Nanobody variants against the Variovorax chaperone Skp

The starting design was a nanobody modelled against Variovorax Skp (OmpH), a chaperone for outer membrane proteins. It lay across a group of target strands and loops, with its CDR3 reaching a neighbouring helix. All structures here were computed rather than measured, and every verdict on binding is a prediction drawn from the modelled interface.

Target sequence: MAAAAGAFSHAEELRMGYVDLEYVMWHSDLAEASQARLARQRQDAESALQAEEARSVRSAPSTLTPAMASIARRRLQADMEQRQIDELRKLADAARQAVQEIAEAEGFDFVVHDAVFVQPPHDLTQRVLVLMRQHAHR

Starting nanobody: EVQLVESGGGLVQPGGSLTLSCAASGSVSSIRAMAWYRQAPGKKRELVAGISRKGSTKYMDSVKGRFTISRDNAKNSVYLQMNSLRAEDTAVYYCAAYDRDNVLLNYWGQGTLVTVSS

Numbering runs sequentially along each chain, without an antibody scheme. In the binder's CDR3, L104 sat in a largely nonpolar pocket formed by target L21, A95, R96, V99 and H113, while V103 rested on target V99 and Q100. Binder A33 and Y98 met target F110, and binder R32 in CDR1 hydrogen bonded to the backbone of target F108 and D109. CDR2 ran beside target E12 to M16, with a salt bridge from binder K58 to target E13. Framework residues touched the target loop from D114 to F117. This design was the first incumbent, the running best on which each variant was built and against which it was judged.

The first variant changed L to P at position 104 in CDR3, and was predicted to impair binding. Leucine had filled the pocket and made a backbone hydrogen bond to target H113. Proline restricts the backbone and has no amide hydrogen, which may have disturbed that arrangement, but the variant could not be placed reliably on the target.

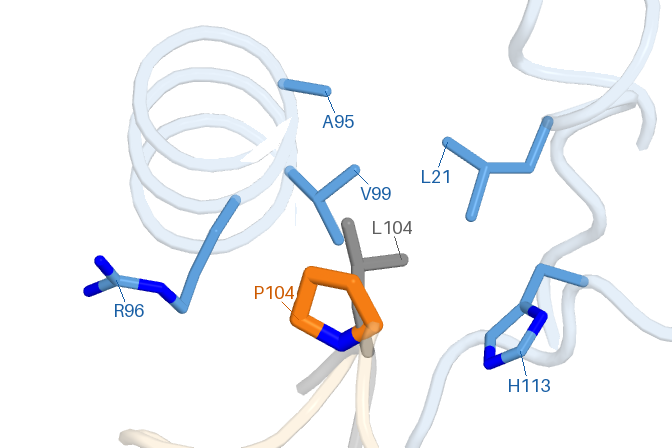
L to P at position 104, with the old side chain in gray, the new one in orange, and target L21, A95, R96, V99 and H113 in blue. Throughout, dashed lines are the polar contacts of just the one model drawn; the description keeps to bonds found in a majority of the models.

With L to D at position 104, predicted binding was weaker. Aspartate only grazed target L21 and H113, and binder R32 lost its hydrogen bond to the backbone of target D109. A short, charged side chain probably gained too little in this pocket to repay the cost of shedding water.

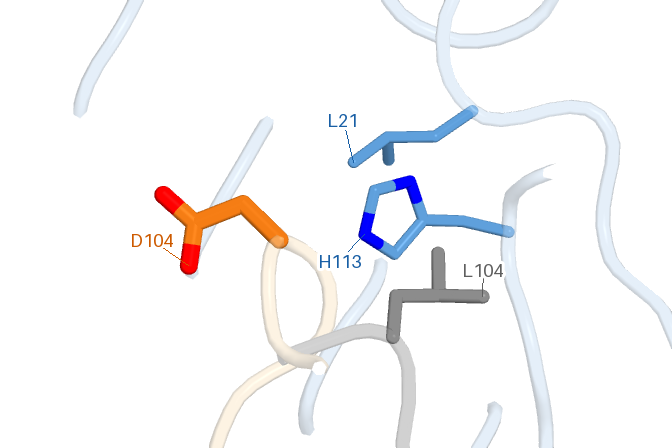
L to D at position 104 near target L21 and H113, with the old binder laid onto the new pose.

The next variant combined S to Y at position 56 in CDR2 with D to Y at position 101 and L to I at position 104 in CDR3. The modelled interface deteriorated. Binder S56 had hydrogen bonded to the backbone of target E12, D101 had only brushed target Q100, and L104 had occupied the pocket. No dependable structure emerged, and the loss could not be assigned to any one substitution.

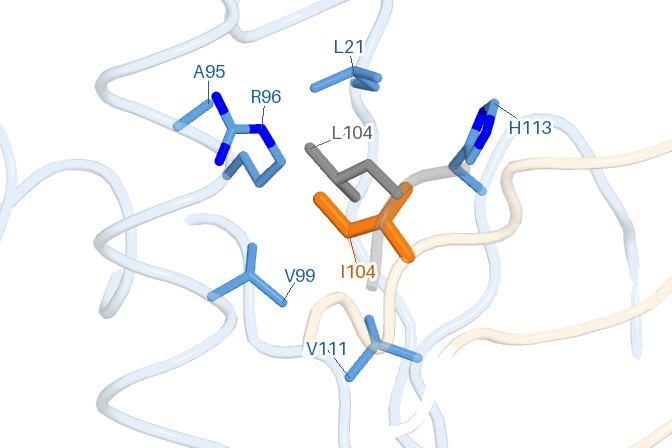
L to I at position 104, with target L21, A95, R96, V99, V111 and H113.

Changing S to N at position 56 left predicted binding about the same. Asparagine hydrogen bonded to the backbone of target A11 in place of E12, and still lay against E12 but no longer against L14. One small polar residue apparently stood in for another. The starting design remained the incumbent.

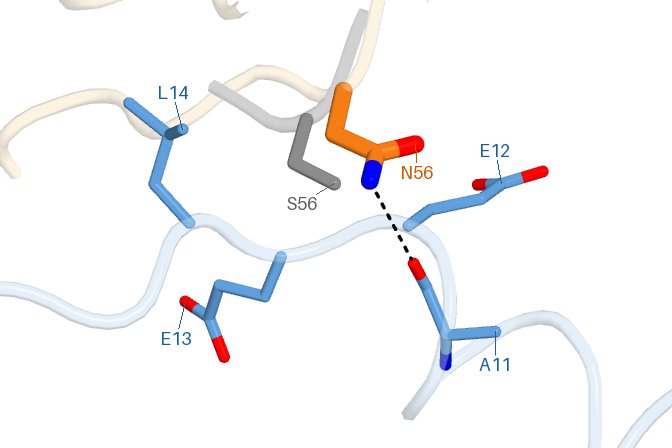
S to N at position 56, beside target A11, E12, E13 and L14.

Another combination joined S to Y at position 56, D to Y at position 101 and L to S at position 104. Its predicted effect was strongly negative, and its placement was uncertain. It differed from the earlier combination only in having serine instead of isoleucine at 104, so the larger loss suggested that the pocket prefers a nonpolar side chain to a small polar one.

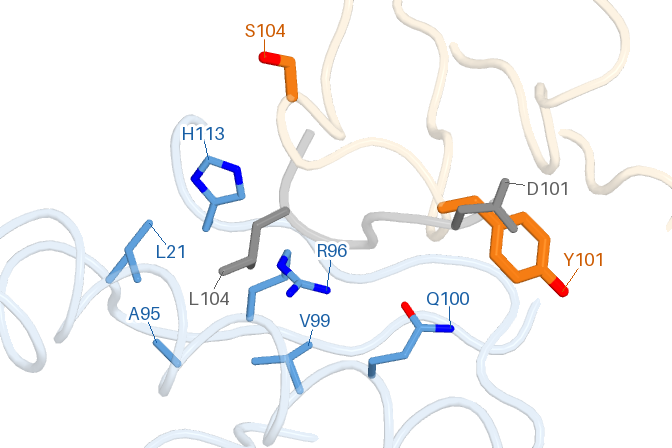
L to S at position 104 and D to Y at position 101, laid onto the earlier design's pose, with target L21, A95, R96, V99, Q100 and H113.

For L to V at position 104, the predicted effect was neutral. Valine kept the backbone hydrogen bond to target H113 and touched R96 and V99, but fell short of L21 and A95. Elsewhere, binder R45 gained a backbone hydrogen bond with target V116 and binder L47 met target F117, while binder T57 lost its bond to target E12. These shifts may have balanced out. Leucine was retained.

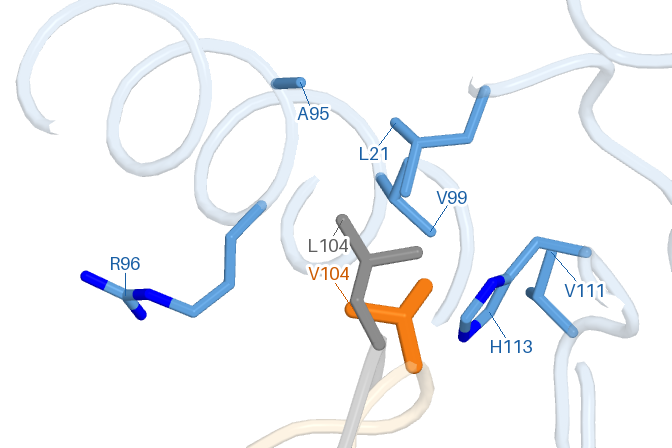
L to V at position 104, among target L21, A95, R96, V99, V111 and H113.

Next door in CDR3, V to L at position 103 made little difference to predicted binding. Leucine lay against target V99 and Q100 as valine had, so its extra carbon found no new partner. The backbone hydrogen bond to Q100 disappeared, as did the contact of binder L104 with target R96, and the substitution was not kept.

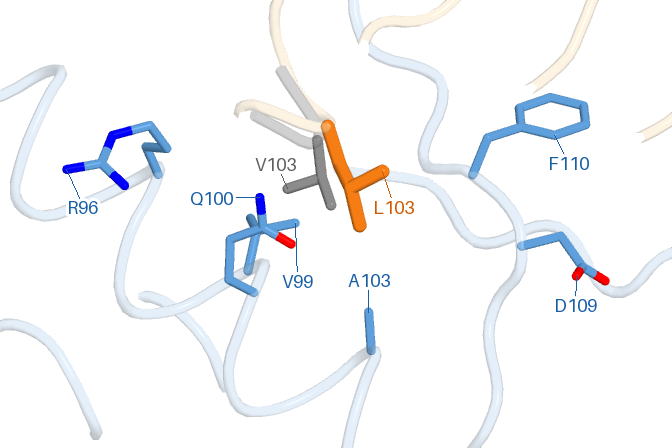
V to L at position 103, with target R96, V99, Q100, A103, D109 and F110.

In CDR2, S to Y at position 52 was predicted to impair binding severely. Serine had sat directly against target D109, where there may have been no room for an aromatic ring. The variant yielded no trustworthy arrangement in which to check that explanation.

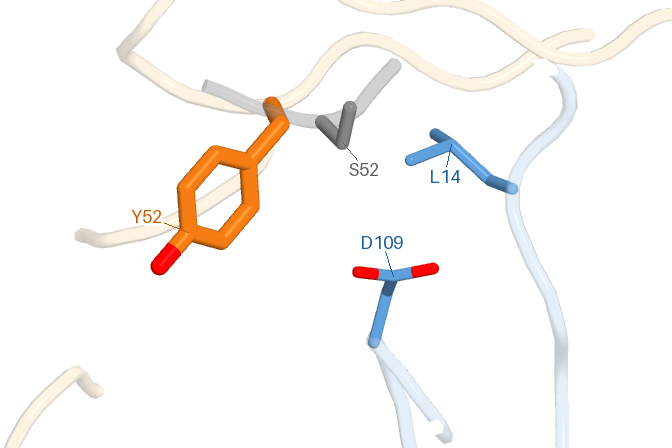
S to Y at position 52, near target L14 and D109.

With V to Y at position 103, the modelled interface improved. Tyrosine gave up target V99 and the backbone bond to Q100, but spread across Q100, A103, F110 and V111 and hydrogen bonded to the backbone of F108. A long ring with a polar tip plausibly suited this gap between helix and strand. Binder R32 lost its bonds to the target backbone, whereas binder R45 paired with the backbone of target V116 and binder W108 settled against target D114. This variant became the incumbent.

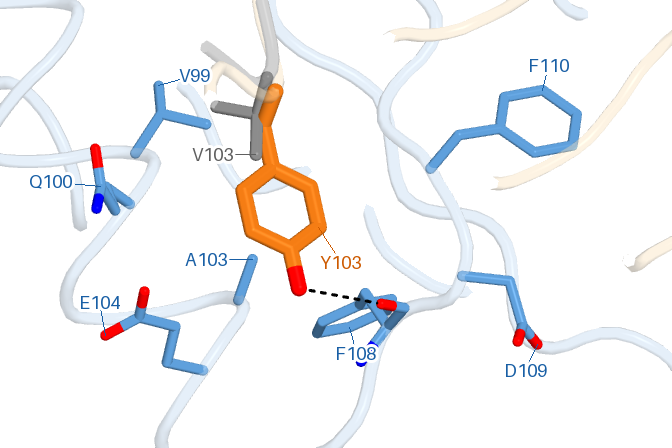
V to Y at position 103, with target V99, Q100, A103, E104, F108, D109 and F110.

On that background, R to K at position 32 in CDR1 weakened predicted binding. Lysine preserved the positive charge and the contact with target D109, and even added a hydrogen bond to the backbone of target F108. The contacts did not explain the loss.

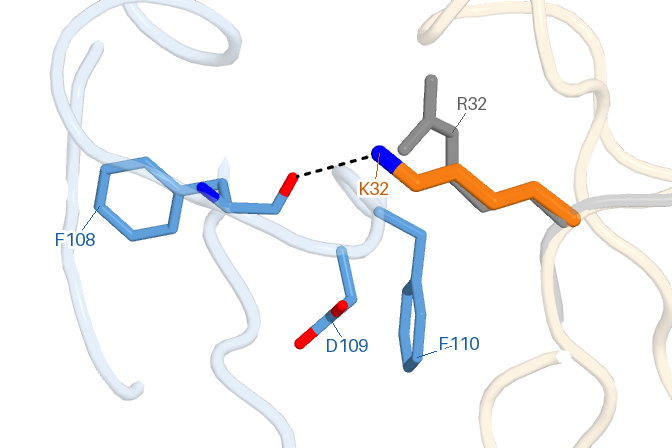
R to K at position 32, beside target F108, D109 and F110.

The predicted effect of R to E at position 32 was negative. Glutamate put a negative charge close to target D109, where repulsion was likely, although the lysine result showed that charge was not the whole story. Binder N106 also lost a hydrogen bond to target D114, and new contacts from binder Y98 to target V112 and binder N106 to target H113 did not make up the difference.

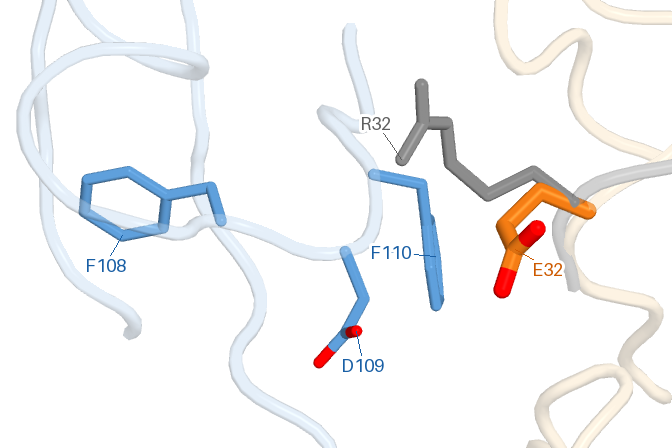
R to E at position 32, beside target F108, D109 and F110.

Changing L to F at position 104 was predicted to impair binding. Phenylalanine held on to target L21, R96, V99 and H113, including the backbone hydrogen bond, but lost A95. Since the smaller valine had been tolerated earlier, the pocket seemed to suit a compact aliphatic group better than a broad, flat ring.

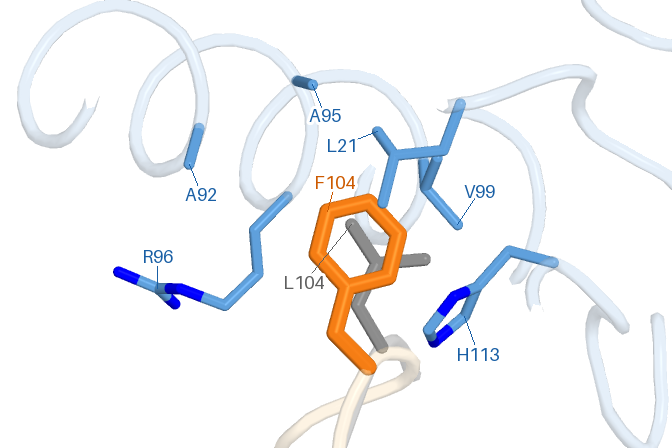
L to F at position 104, among target L21, A92, A95, R96, V99 and H113.

After Y to N at position 103, the modelled interface deteriorated. Asparagine hydrogen bonded to target Q100 and touched V111, but no longer reached A103, F110 or the backbone of F108. Binder L104 also slipped away from target L21. The new polar bonds apparently could not replace the lost nonpolar contact, and tyrosine stayed in the incumbent.

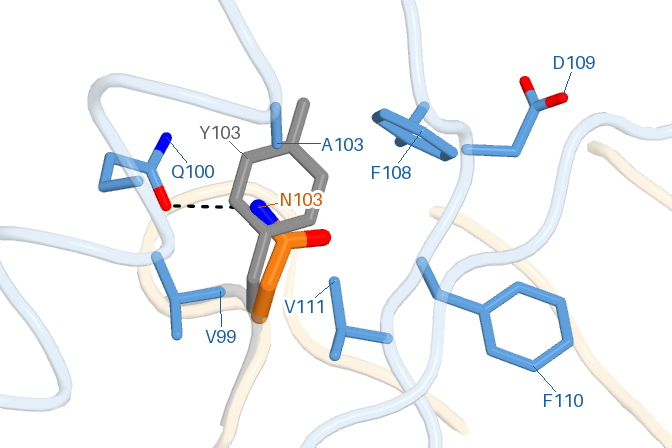
Y to N at position 103, with target V99, Q100, A103, F108, F110 and V111.

Near the end of CDR3, N to P at position 106 was predicted to improve binding. Asparagine had hydrogen bonded to target D114, whereas proline made no lasting contact with the target. Hydrogen bonds appeared elsewhere, from binder R32 and R45 to the backbones of target D109 and H113 respectively, and from the backbone of binder D101 to target R96. Against that, the K58 salt bridge to target E13 was lost, along with the packing of binder R32 against target D109 and binder N102 against target R96. Proline may have acted indirectly, by holding the loop in a favourable shape. The variant became the incumbent, carrying Y103 and P106.

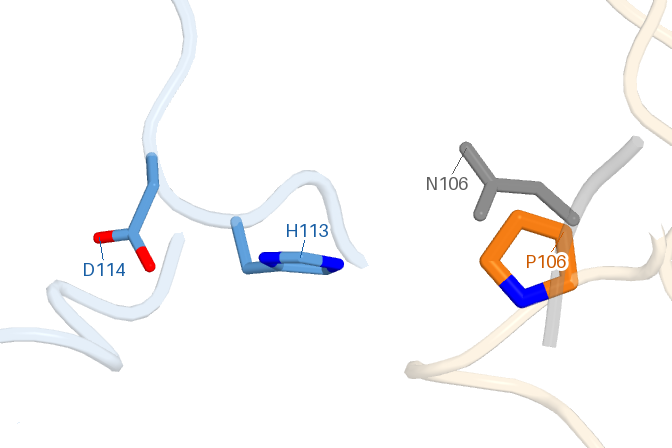
N to P at position 106, near target H113 and D114.

A further variant combined R to K at position 32, T to F at position 57 in CDR2 and Y to V at position 103. Predicted binding was stronger. Lysine rested against target D109 without arginine's hydrogen bond, and phenylalanine, like threonine before it, only skimmed the target around E13 and L14. Valine kept a backbone pairing with target V111, gave up A103, E104 and D109, and gained contact with F110 and a backbone hydrogen bond to Q100. Binder A35, M60 and N102 picked up target F110, F117 and R96, respectively. No single substitution could take the credit, and all three entered the incumbent. Lysine at 32 and valine at 103 had each been the poorer choice in earlier comparisons, which suggested that their effects depended on the surrounding sequence or were outweighed here.

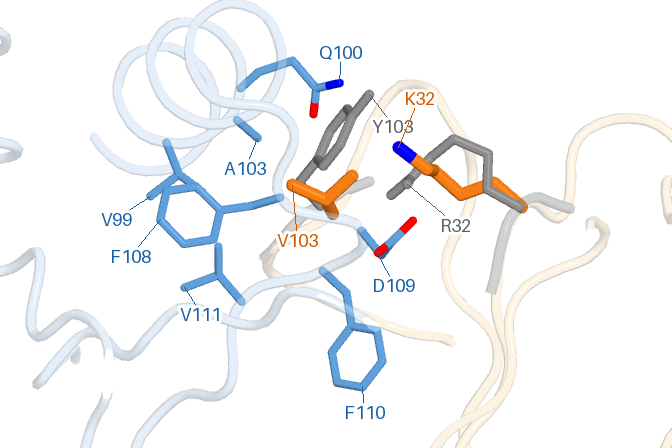
Y to V at position 103 and R to K at position 32, with target V99, Q100, A103, F108, D109, F110 and V111.

In CDR3, R to Y at position 100 left predicted binding essentially unchanged. Both residues hydrogen bonded to target Q100 through their own backbone, which probably explains why the side chain mattered little. Arginine was retained.

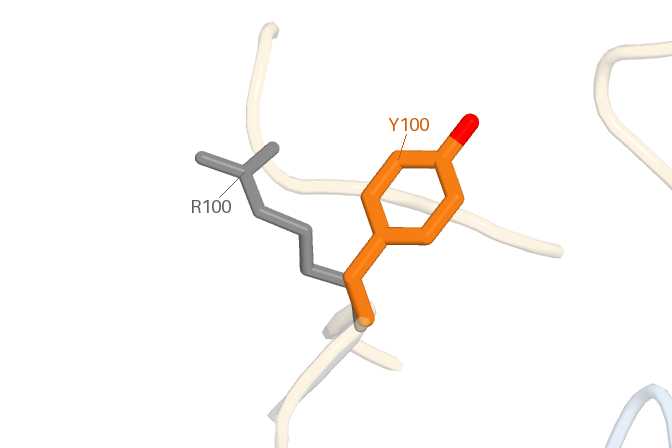
R to Y at position 100, with no target residue close enough to be drawn.

With S to A at position 56, the modelled interface was about as good as before. Alanine stayed against target L14 but lacked the hydroxyl that had bonded to the backbone of target E12. Together with the asparagine result, this suggested that the bond contributed little. Serine stayed.

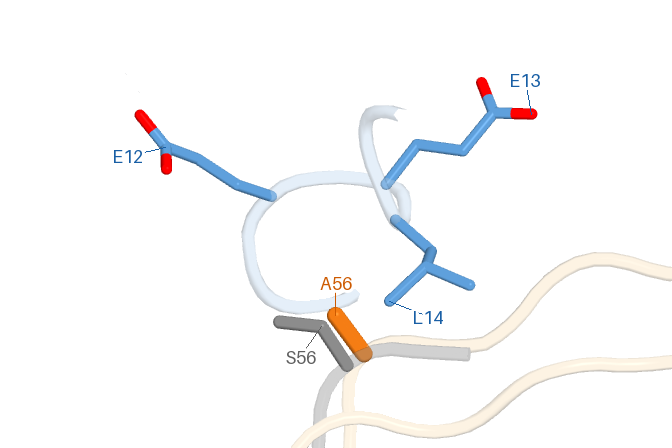
S to A at position 56, beside target E12, E13 and L14.

The best design overall was the incumbent that differed from the start by R to K at position 32, T to F at position 57 and N to P at position 106, with position 103 back at valine. Its predicted binding was far stronger than that of the starting design, and its interface was modelled with confidence.

Final nanobody: EVQLVESGGGLVQPGGSLTLSCAASGSVSSIKAMAWYRQAPGKKRELVAGISRKGSFKYMDSVKGRFTISRDNAKNSVYLQMNSLRAEDTAVYYCAAYDRDNVLLPYWGQGTLVTVSS

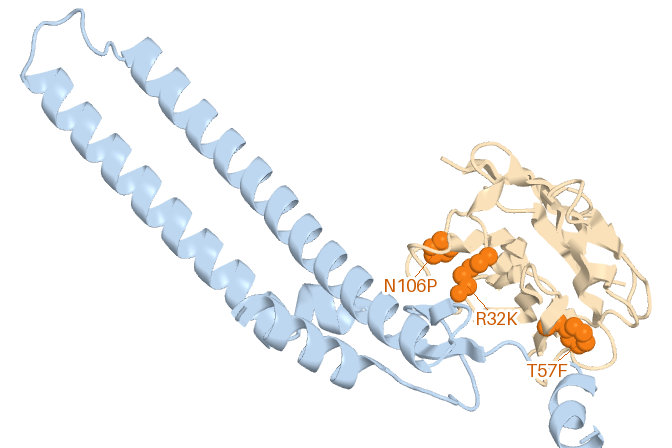
The whole final complex, with the target in pale blue, the binder in pale orange and the side chains that differ from the start as orange spheres.

Against this target, the predictions favour a binder whose CDR3 fits between the helix bearing target V99 and Q100 and the strand from F110 to H113. Binder position 104 wants an aliphatic side chain, with leucine and valine about equal, rather than proline, aspartate, phenylalanine or, probably, serine. Position 103 wants nonpolar surface: tyrosine beat valine and asparagine in direct comparisons, although valine served in the best combination. Proline is favoured at 106 despite having no steady contact of its own.

Around that core, the best model covers target F110 with binder A33, A35 and Y98, pairs the backbones of binder R45 and L47 with target V116, and lays binder L47 and M60 against target F117. Near target D109, the predictions favour small serine over tyrosine at binder position 52 and argue against an acidic residue at 32, where arginine did best in single comparisons and lysine came through only alongside F57 and V103. Binder positions 56 and 100 look more forgiving, accepting asparagine or alanine at the former and tyrosine at the latter with little predicted change.